User: The target is a glutaredoxin domain-containing protein.

Target sequence: MYASTYSPVVRRPQTADVAVYGSRWCGITMMVRRHLDRAGVPYRFIDWEAHPEARTQLEWIAGGRIGSPTVTIGGQVLVQPSLRELDWALSRAGYR

Starting antibody Fv, numbered sequentially along each chain: VH: EVQLVQSGAEVKKPGESLKISCKGSGYNLTNLIIGWVRQMPGKGLEWMGMIRPGNSKKRYSPSFQGQVTISADKSITTAYLQWSSLKASDTAMYYCARAIFIPSGWEFDPWGQGTLVTVSS VL: DIVMTQTPLSSPVTLGQPASISCRSSQSLLGFDGLNNLSWLQQRPGQPPRLLIYKVSTRASGVPDRFSGSGAGTDFTLKISRVEAEDVGVYYCMQSKQTPFTFGGGTKVEIK

A model of the two together, with the target as the first chain:
Amino acid sequence: MYASTYSPVVRRPQTADVAVYGSRWCGITMMVRRHLDRAGVPYRFIDWEAHPEARTQLEWIAGGRIGSPTVTIGGQVLVQPSLRELDWALSRAGYR
Amino acid sequence: EVQLVQSGAEVKKPGESLKISCKGSGYNLTNLIIGWVRQMPGKGLEWMGMIRPGNSKKRYSPSFQGQVTISADKSITTAYLQWSSLKASDTAMYYCARAIFIPSGWEFDPWGQGTLVTVSS
Amino acid sequence: DIVMTQTPLSSPVTLGQPASISCRSSQSLLGFDGLNNLSWLQQRPGQPPRLLIYKVSTRASGVPDRFSGSGAGTDFTLKISRVEAEDVGVYYCMQSKQTPFTFGGGTKVEIK
């Protein structure tokens, strides 16, 4: 159902945490954040230039190189996803 | 949606080897990370280490480094915990759990059902 | 290593009454995201641990709202607003700010 951040659409399990990692001034990262904002998906932005330890940890999790933006949805890691890839992953995690 | 199923209980003698398993199943196994936790009889929980089966990268708790081997087989999405020579003090319940990084820390959910290892003469 | 200290060791409670469990860490659990890396686990008799709460106060999926967490820095609390029979078990706090991850000693919640 179409609703606010607390609604039947989020009635599904709430263990899926959404985070966006990257450079604050990257145009593609800004686009991904705007997309999440429009979709009403709560997320945290982690500026990895301010927190290099976050980048290092994420590289270990992803098993290789990463780039801005990298999105995590629960345990899933999406390196520089297209908006289509992002939407599909969000749908699988119970958003939208 | 991830489920973790562990191998069955084991009764062993000191000096024997053992390899127990934790198999992941369900949806979204791509970035699975499996942690191992020991619970000695009547005691609390101790984190032993964790592994990413996809590339076999692992971390050990210093207390367990050199004492056990953590390994994985990515083709069947399975992690292993292995002893080359068991001691009576290895008697414990061993749990696996999926490790999820949620900035800036780790959460363990779900947990496997546990594998009881009994080592006695 | 970060040492986690729980009190009380045992918490007998009348059905329907509240329970409160304290957890103290030897170092701040504040992470780079501005959140504290403290989780609560429940272990019912004969069962594996189950994640109840992470990031201090966020309930895991399927956890009833009678469970709540609070705290910051080094002092954290788990509260059960009205204890039910199914809440019997041992509760552990866990820090995941840094390896090795460490647990409190546990608090046994029991009826009466």

Reply: All structures and binding outcomes here are computed predictions, not measurements.

User: Heavy R59 hydrogen-bonds to target Q57 and touches W60, while heavy W106 lies against target Q57, W60 and I61. In the model, does heavy R59S/W106Y tighten or loosen the complex?

Reply: It loosens the modelled complex, so the starting design remains the running best. Heavy S59 makes no lasting contact, and Y106 keeps only target I61. Reduced coverage of this helix probably matters, though this variant cannot separate the mutations.

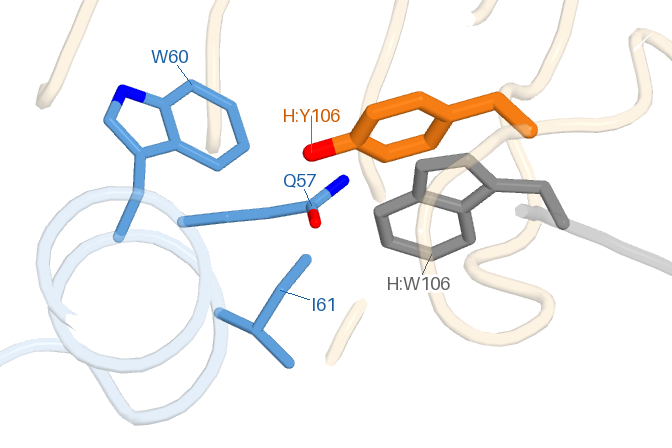
Heavy W106Y beside target Q57, W60 and I61, with the old side chain gray, the new one orange and target residues blue. Dashes in these pictures mark polar contacts in a single prediction; the description keeps to bonds found in a majority of the models.

User: Heavy K57, in CDR-H2, rests against target W60. How would you describe the impact of heavy K57Y on binding?

Reply: Negative, the predictions suggest. The tyrosine reaches target W60 and G63, but the binder shifts and heavy R52 loses its hydrogen bond to the target A62 backbone. A rigid ring may be hard to accommodate here.

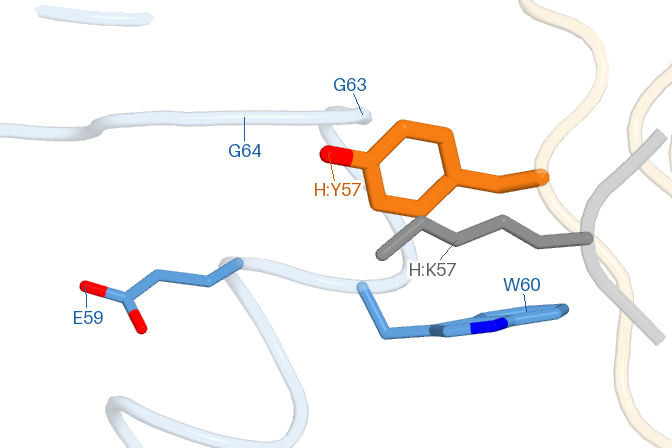
Heavy K57Y near target E59, W60, G63 and G64.

User: Light F32, in CDR-L1, contacts target I46, H51, E53 and A54, and light framework residue Y54 grazes target T15. Is light F32M/Y54R better, worse or the same as the running best?

Reply: Worse, as predicted. Light M32 keeps the same partners and R54 brushes target Q14, while some heavy-chain contacts disappear. Methionine may fit less well than a flat ring, but either mutation could be responsible.

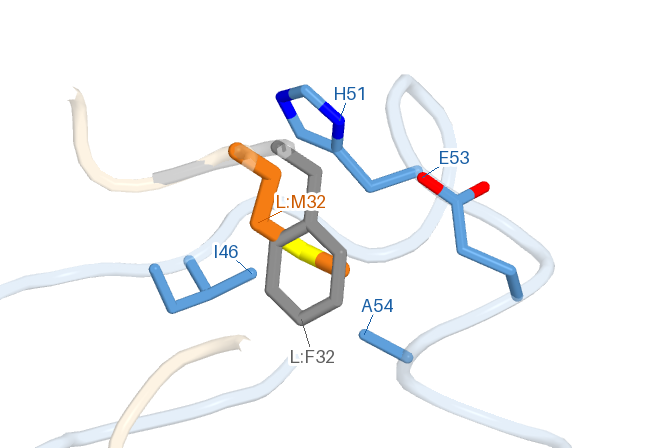
Light F32M with target I46, H51, E53 and A54.

User: Does light F32E, at that same patch around target I46, help or hurt?

Reply: It hurts predicted binding badly, and no reliable bound arrangement emerges. Glutamate probably gives up nonpolar contact while bringing a negative charge close to target E53.

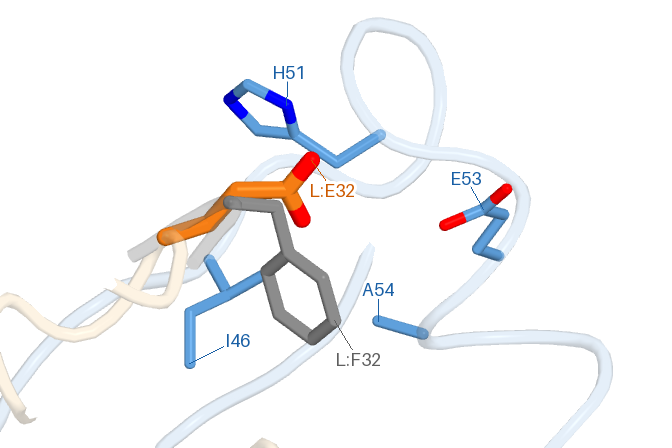
Light F32E with target I46, H51, E53 and A54.

User: Heavy W106, in CDR-H3, spans target Q57, W60 and I61. Is heavy W106Y alone deleterious to binding?

Reply: Yes, it is predicted to be deleterious. Tyrosine retains only target I61, the binder moves, and heavy R59 loses its hydrogen bond to target Q57. Tryptophan's larger ring system seems necessary to bridge neighboring turns of the helix.

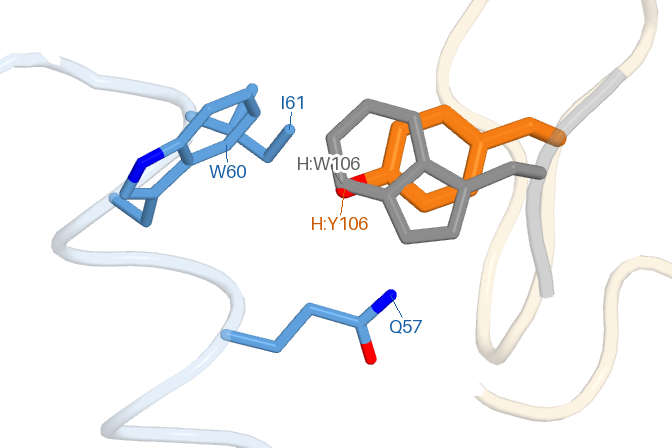
Heavy W106Y beside target Q57, W60 and I61.

User: Light L35, in CDR-L1, leans on target R44. Were the binder to carry light L35N, how would it fare?

Reply: Likely worse than the running best. Asparagine hardly reaches target R44, and as the binder shifts, CDR-H3 loses contact with target D17, A19 and Y21. Leucine probably suits the arginine's hydrocarbon stem better than a polar amide does.

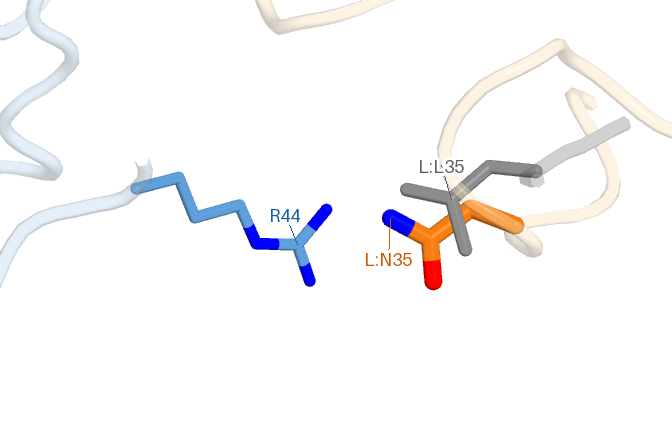
Light L35N next to target R44.

User: Light F32 covers target I46, H51, E53 and A54. Does light F32P tighten or loosen the modelled complex?

Reply: It loosens the modelled complex. Proline keeps target I46 and H51 but misses E53 and A54, and the binder repositions. Its small ring likely lacks the reach, and it may also constrain the loop.

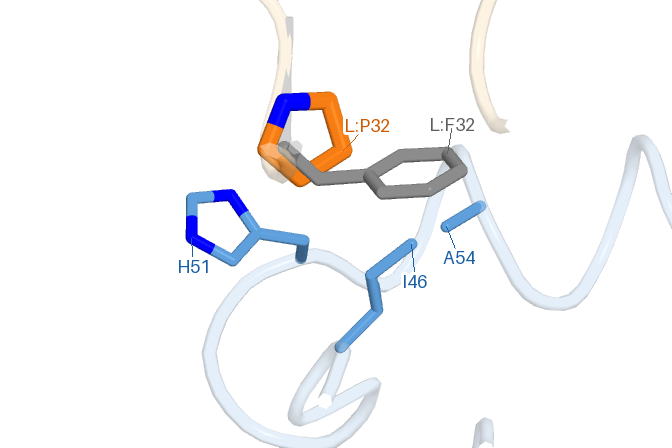
Light F32P near target I46, H51 and A54, with the old binder overlaid on the new pose.

User: Heavy I33, in CDR-H1, and heavy W106 both touch target W60 and I61, with W106 also meeting Q57. What impact would heavy I33M/W106S have?

Reply: Negative, most likely. The prediction settles on no dependable arrangement, so the new contacts are unknown. Losing the tryptophan is a plausible cause, given heavy W106Y, but the methionine's share is unresolved.

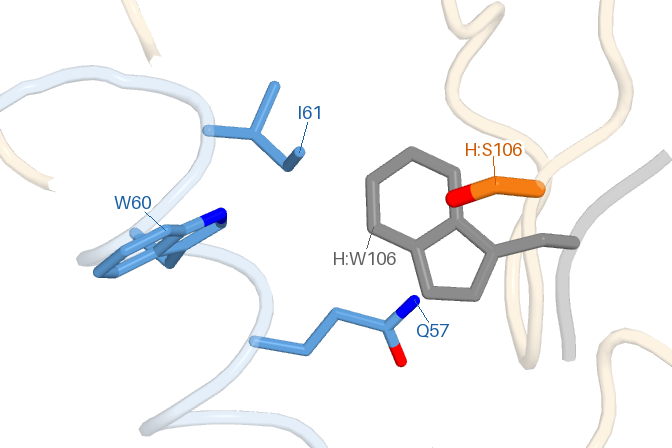
Heavy W106S with target Q57, W60 and I61.

User: Heavy D109, in CDR-H3, has no stable target contact, and light S61, in CDR-L2, touches target T15. Is heavy D109N/light S61M better, worse or the same?

Reply: About the same in the model, so it is not kept. Heavy N109 stays unengaged and light M61 skims target R12. Light K55 no longer sits near the similarly charged target R44, without evident net benefit.

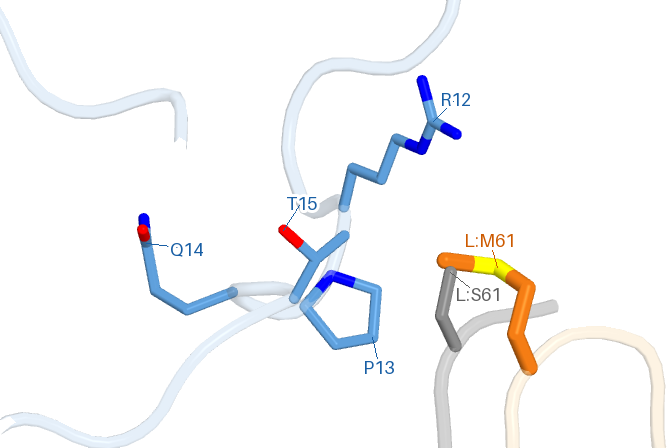
Light S61M near target R12, P13, Q14 and T15.

User: Heavy K57 and R59 both contact target W60, and R59 hydrogen-bonds to target Q57. Does heavy K57F/R59W help or hurt?

Reply: It hurts greatly in the prediction, which cannot place the binder with confidence. The bulky rings may crowd target W60, and arginine's hydrogen bond is presumably lost. Neither mutation can be blamed alone.

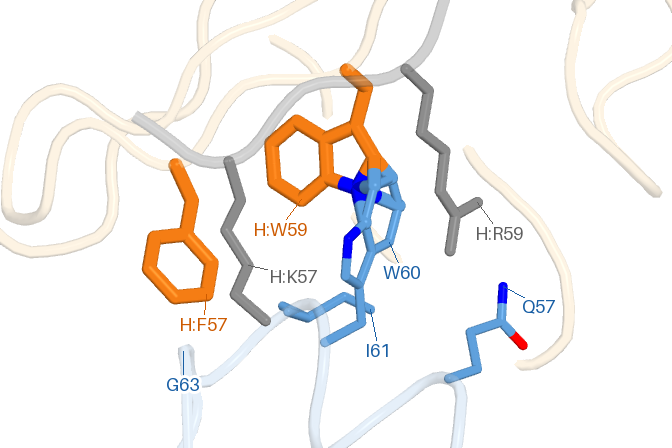
Heavy K57F/R59W with target Q57, W60, I61 and G63.

User: Heavy N55, in CDR-H2, just reaches target G63, while light S61 meets target T15. Is heavy N55Q/light S61V deleterious?

Reply: No, it is predicted to be neutral, and it is not kept. Heavy Q55 sits more fully against target G63, while light V61 has no steady partner. The salt bridge from light D33 to target R44 disappears, but so does light K55's unfavorable approach to R44, perhaps offsetting it.

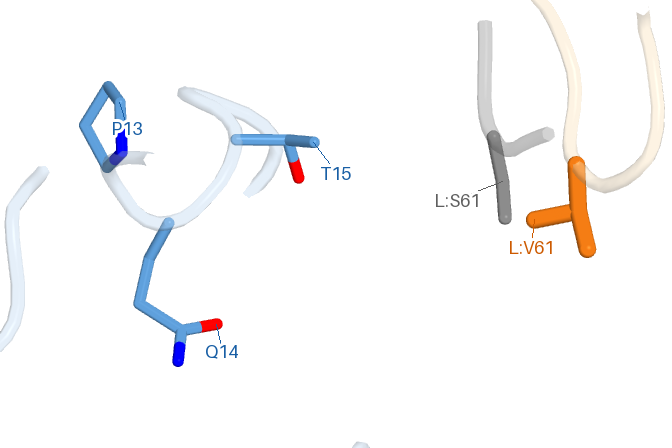
Light S61V near target P13, Q14 and T15.

User: Heavy F101, in CDR-H3, contacts target Q57 and I61, and light S61 again starts against target T15. How would a binder carrying heavy F101V/light S61Q fare?

Reply: Likely on par with the running best, which stays unchanged. Heavy V101 keeps the same partners and light Q61 disengages. The binder shifts, losing backbone hydrogen bonds to target V77 and A62 while the heavy I102 backbone bonds to target Q57. A ring seems dispensable at heavy 101, at least in this combination.

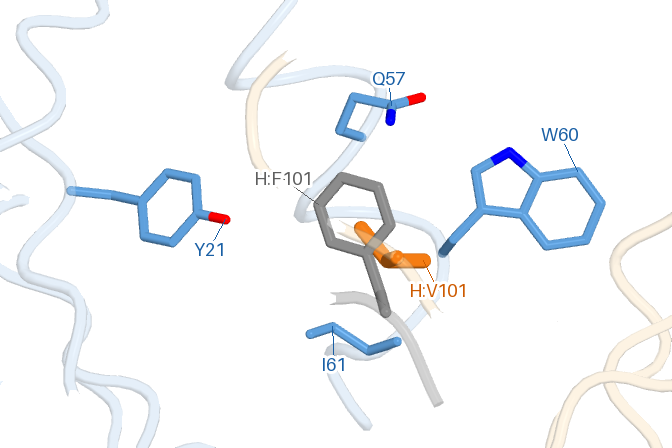
Heavy F101V among target Y21, Q57, W60 and I61.

User: Heavy N31, in CDR-H1, touches target V77 and hydrogen-bonds to its backbone. Does heavy N31S tighten or loosen the complex?

Reply: Neither; modelled binding is about unchanged, and asparagine stays. Serine only grazes target G75 and V77, while heavy N28 picks up target Q76. The hydrogen bond appears to be either minor or easily compensated.

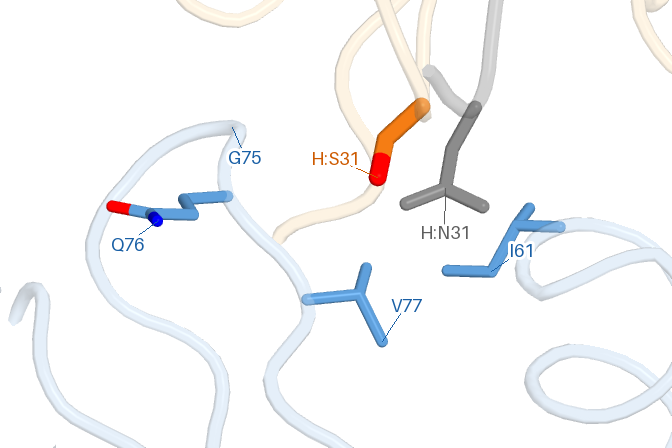
Heavy N31S near target I61, G75, Q76 and V77.

User: Light F32 sits against target I46, H51, E53 and A54. Is light F32V better, worse or the same as the running best?

Reply: Worse, by prediction, with no trustworthy placement of the binder. Alongside the other replacements here, this suggests that the patch needs a broad aromatic face as well as hydrophobicity.

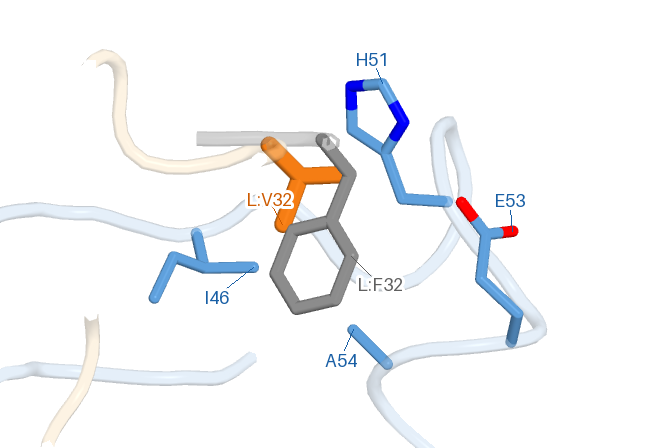
Light F32V with target I46, H51, E53 and A54.

User: Returning to heavy N31 and its hydrogen bond to the target V77 backbone, does heavy N31H help or hurt?

Reply: It helps predicted binding greatly, and this variant becomes the running best. Histidine gives up the hydrogen bond but contacts both target A62 and V77. Its ring probably fills the space between helix and strand better than asparagine or serine.

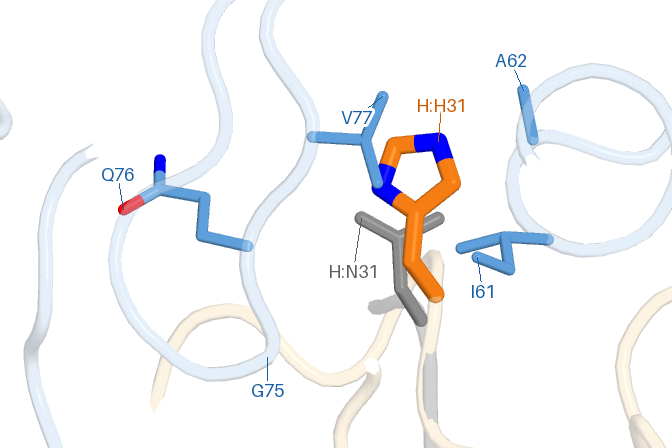
Heavy N31H near target I61, A62, G75, Q76 and V77.

User: With heavy H31 carried forward, heavy K57 still rests on target W60. Is heavy K57N deleterious?

Reply: No, it is neutral in the model, and lysine stays. Asparagine touches target W60 and hydrogen-bonds to its backbone, but heavy H31 loses target A62, so gains and losses may cancel. This position seems to accept polar side chains more readily than aromatic ones.

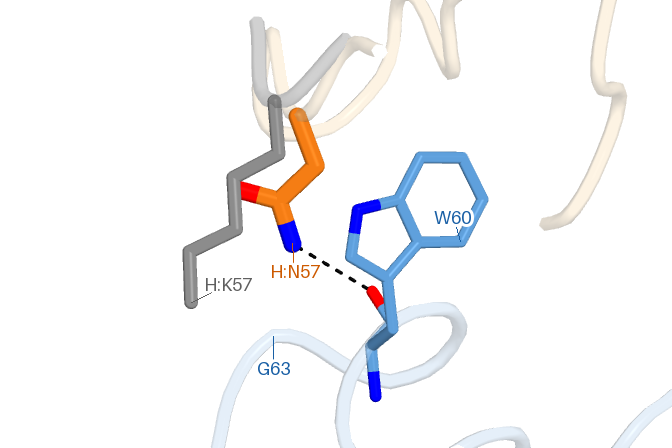
Heavy K57N beside target W60 and G63.

User: Heavy H31 contacts target A62 and V77, and heavy I33 contacts target W60 and I61. Were the binder to carry heavy H31N/I33F, how would it fare?

Reply: Likely far worse than the running best. Heavy N31 only brushes target G75, Q76 and V77. Heavy F33 keeps isoleucine's partners, but the binder shifts and heavy R59 loses its bond to target Q57. Removing histidine probably explains much of the drop, leaving phenylalanine's own effect unclear.

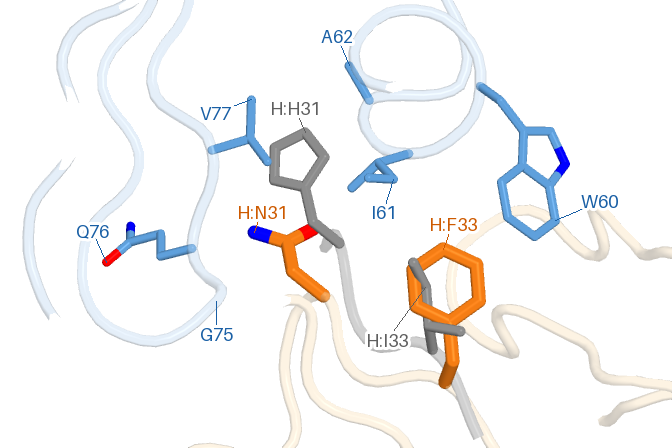
Heavy H31N/I33F with target W60, I61, A62, G75, Q76 and V77.

User: In CDR-H3, heavy I100 touches target G74, and heavy P103 lies against target A19, Y21 and I46. Does heavy I100V/P103G tighten or loosen the complex?

Reply: It tightens the modelled complex and becomes the running best. Heavy V100 meets target G75, and the heavy G103 backbone hydrogen-bonds to target Y21. The binder resettles, with heavy I102 reaching target G74 and heavy Y27 bonding to target R92. Glycine offers flexibility and a backbone NH that proline lacks, which may help the loop fit, but neither mutation is tested alone.

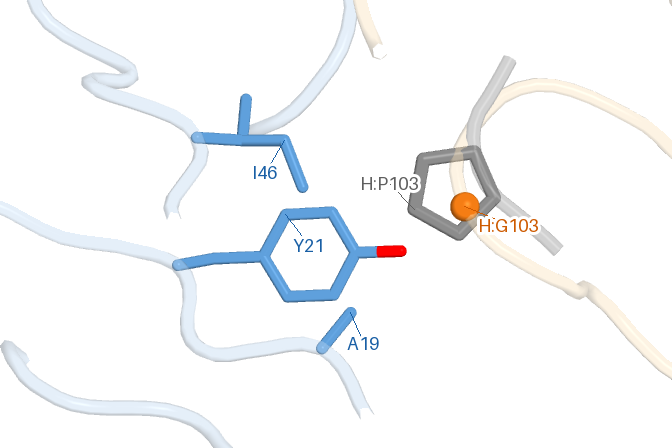
Heavy P103G near target A19, Y21 and I46.

User: Which design is best overall?

Reply: Heavy N31H/I100V/P103G, with the light chain unchanged, is predicted to bind far better than the start, and its interface is modelled with confidence.

Final sequence: VH: EVQLVQSGAEVKKPGESLKISCKGSGYNLTHLIIGWVRQMPGKGLEWMGMIRPGNSKKRYSPSFQGQVTISADKSITTAYLQWSSLKASDTAMYYCARAVFIGSGWEFDPWGQGTLVTVSS VL: DIVMTQTPLSSPVTLGQPASISCRSSQSLLGFDGLNNLSWLQQRPGQPPRLLIYKVSTRASGVPDRFSGSGAGTDFTLKISRVEAEDVGVYYCMQSKQTPFTFGGGTKVEIK

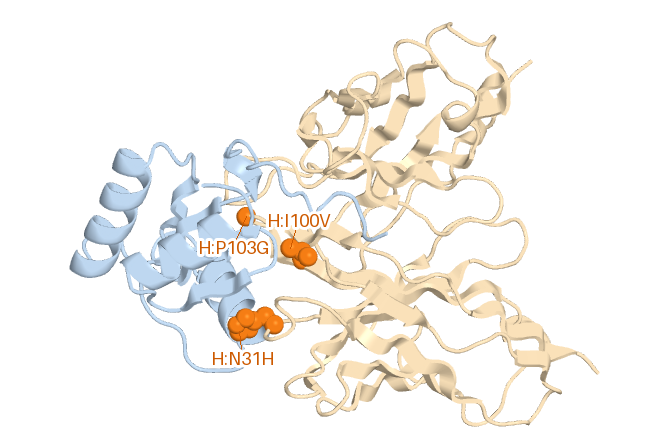
The whole final complex, with the target pale blue, the binder pale orange and side chains that differ from the start as orange spheres.

User: What does this target want from a binder?

Reply: The predictions favor rings at particular sites: heavy W106 against target W60 and I61, light F32 over target I46, H51, E53 and A54, and heavy H31 between target A62 and V77. They also favor nonpolar light L35 beside target R44, and the smaller heavy V100 and G103 together, near target G75 and Y21. Heavy I33 and R59 remain against target W60, although their individual importance is untested.

Light 61 and heavy 55, 101 and 109 appear tolerant in the pairs tried. The predictions argue against shrinking heavy W106, making light 35 polar, putting an aromatic ring at heavy 57, or removing the aromatic ring at light 32, especially for a negative charge.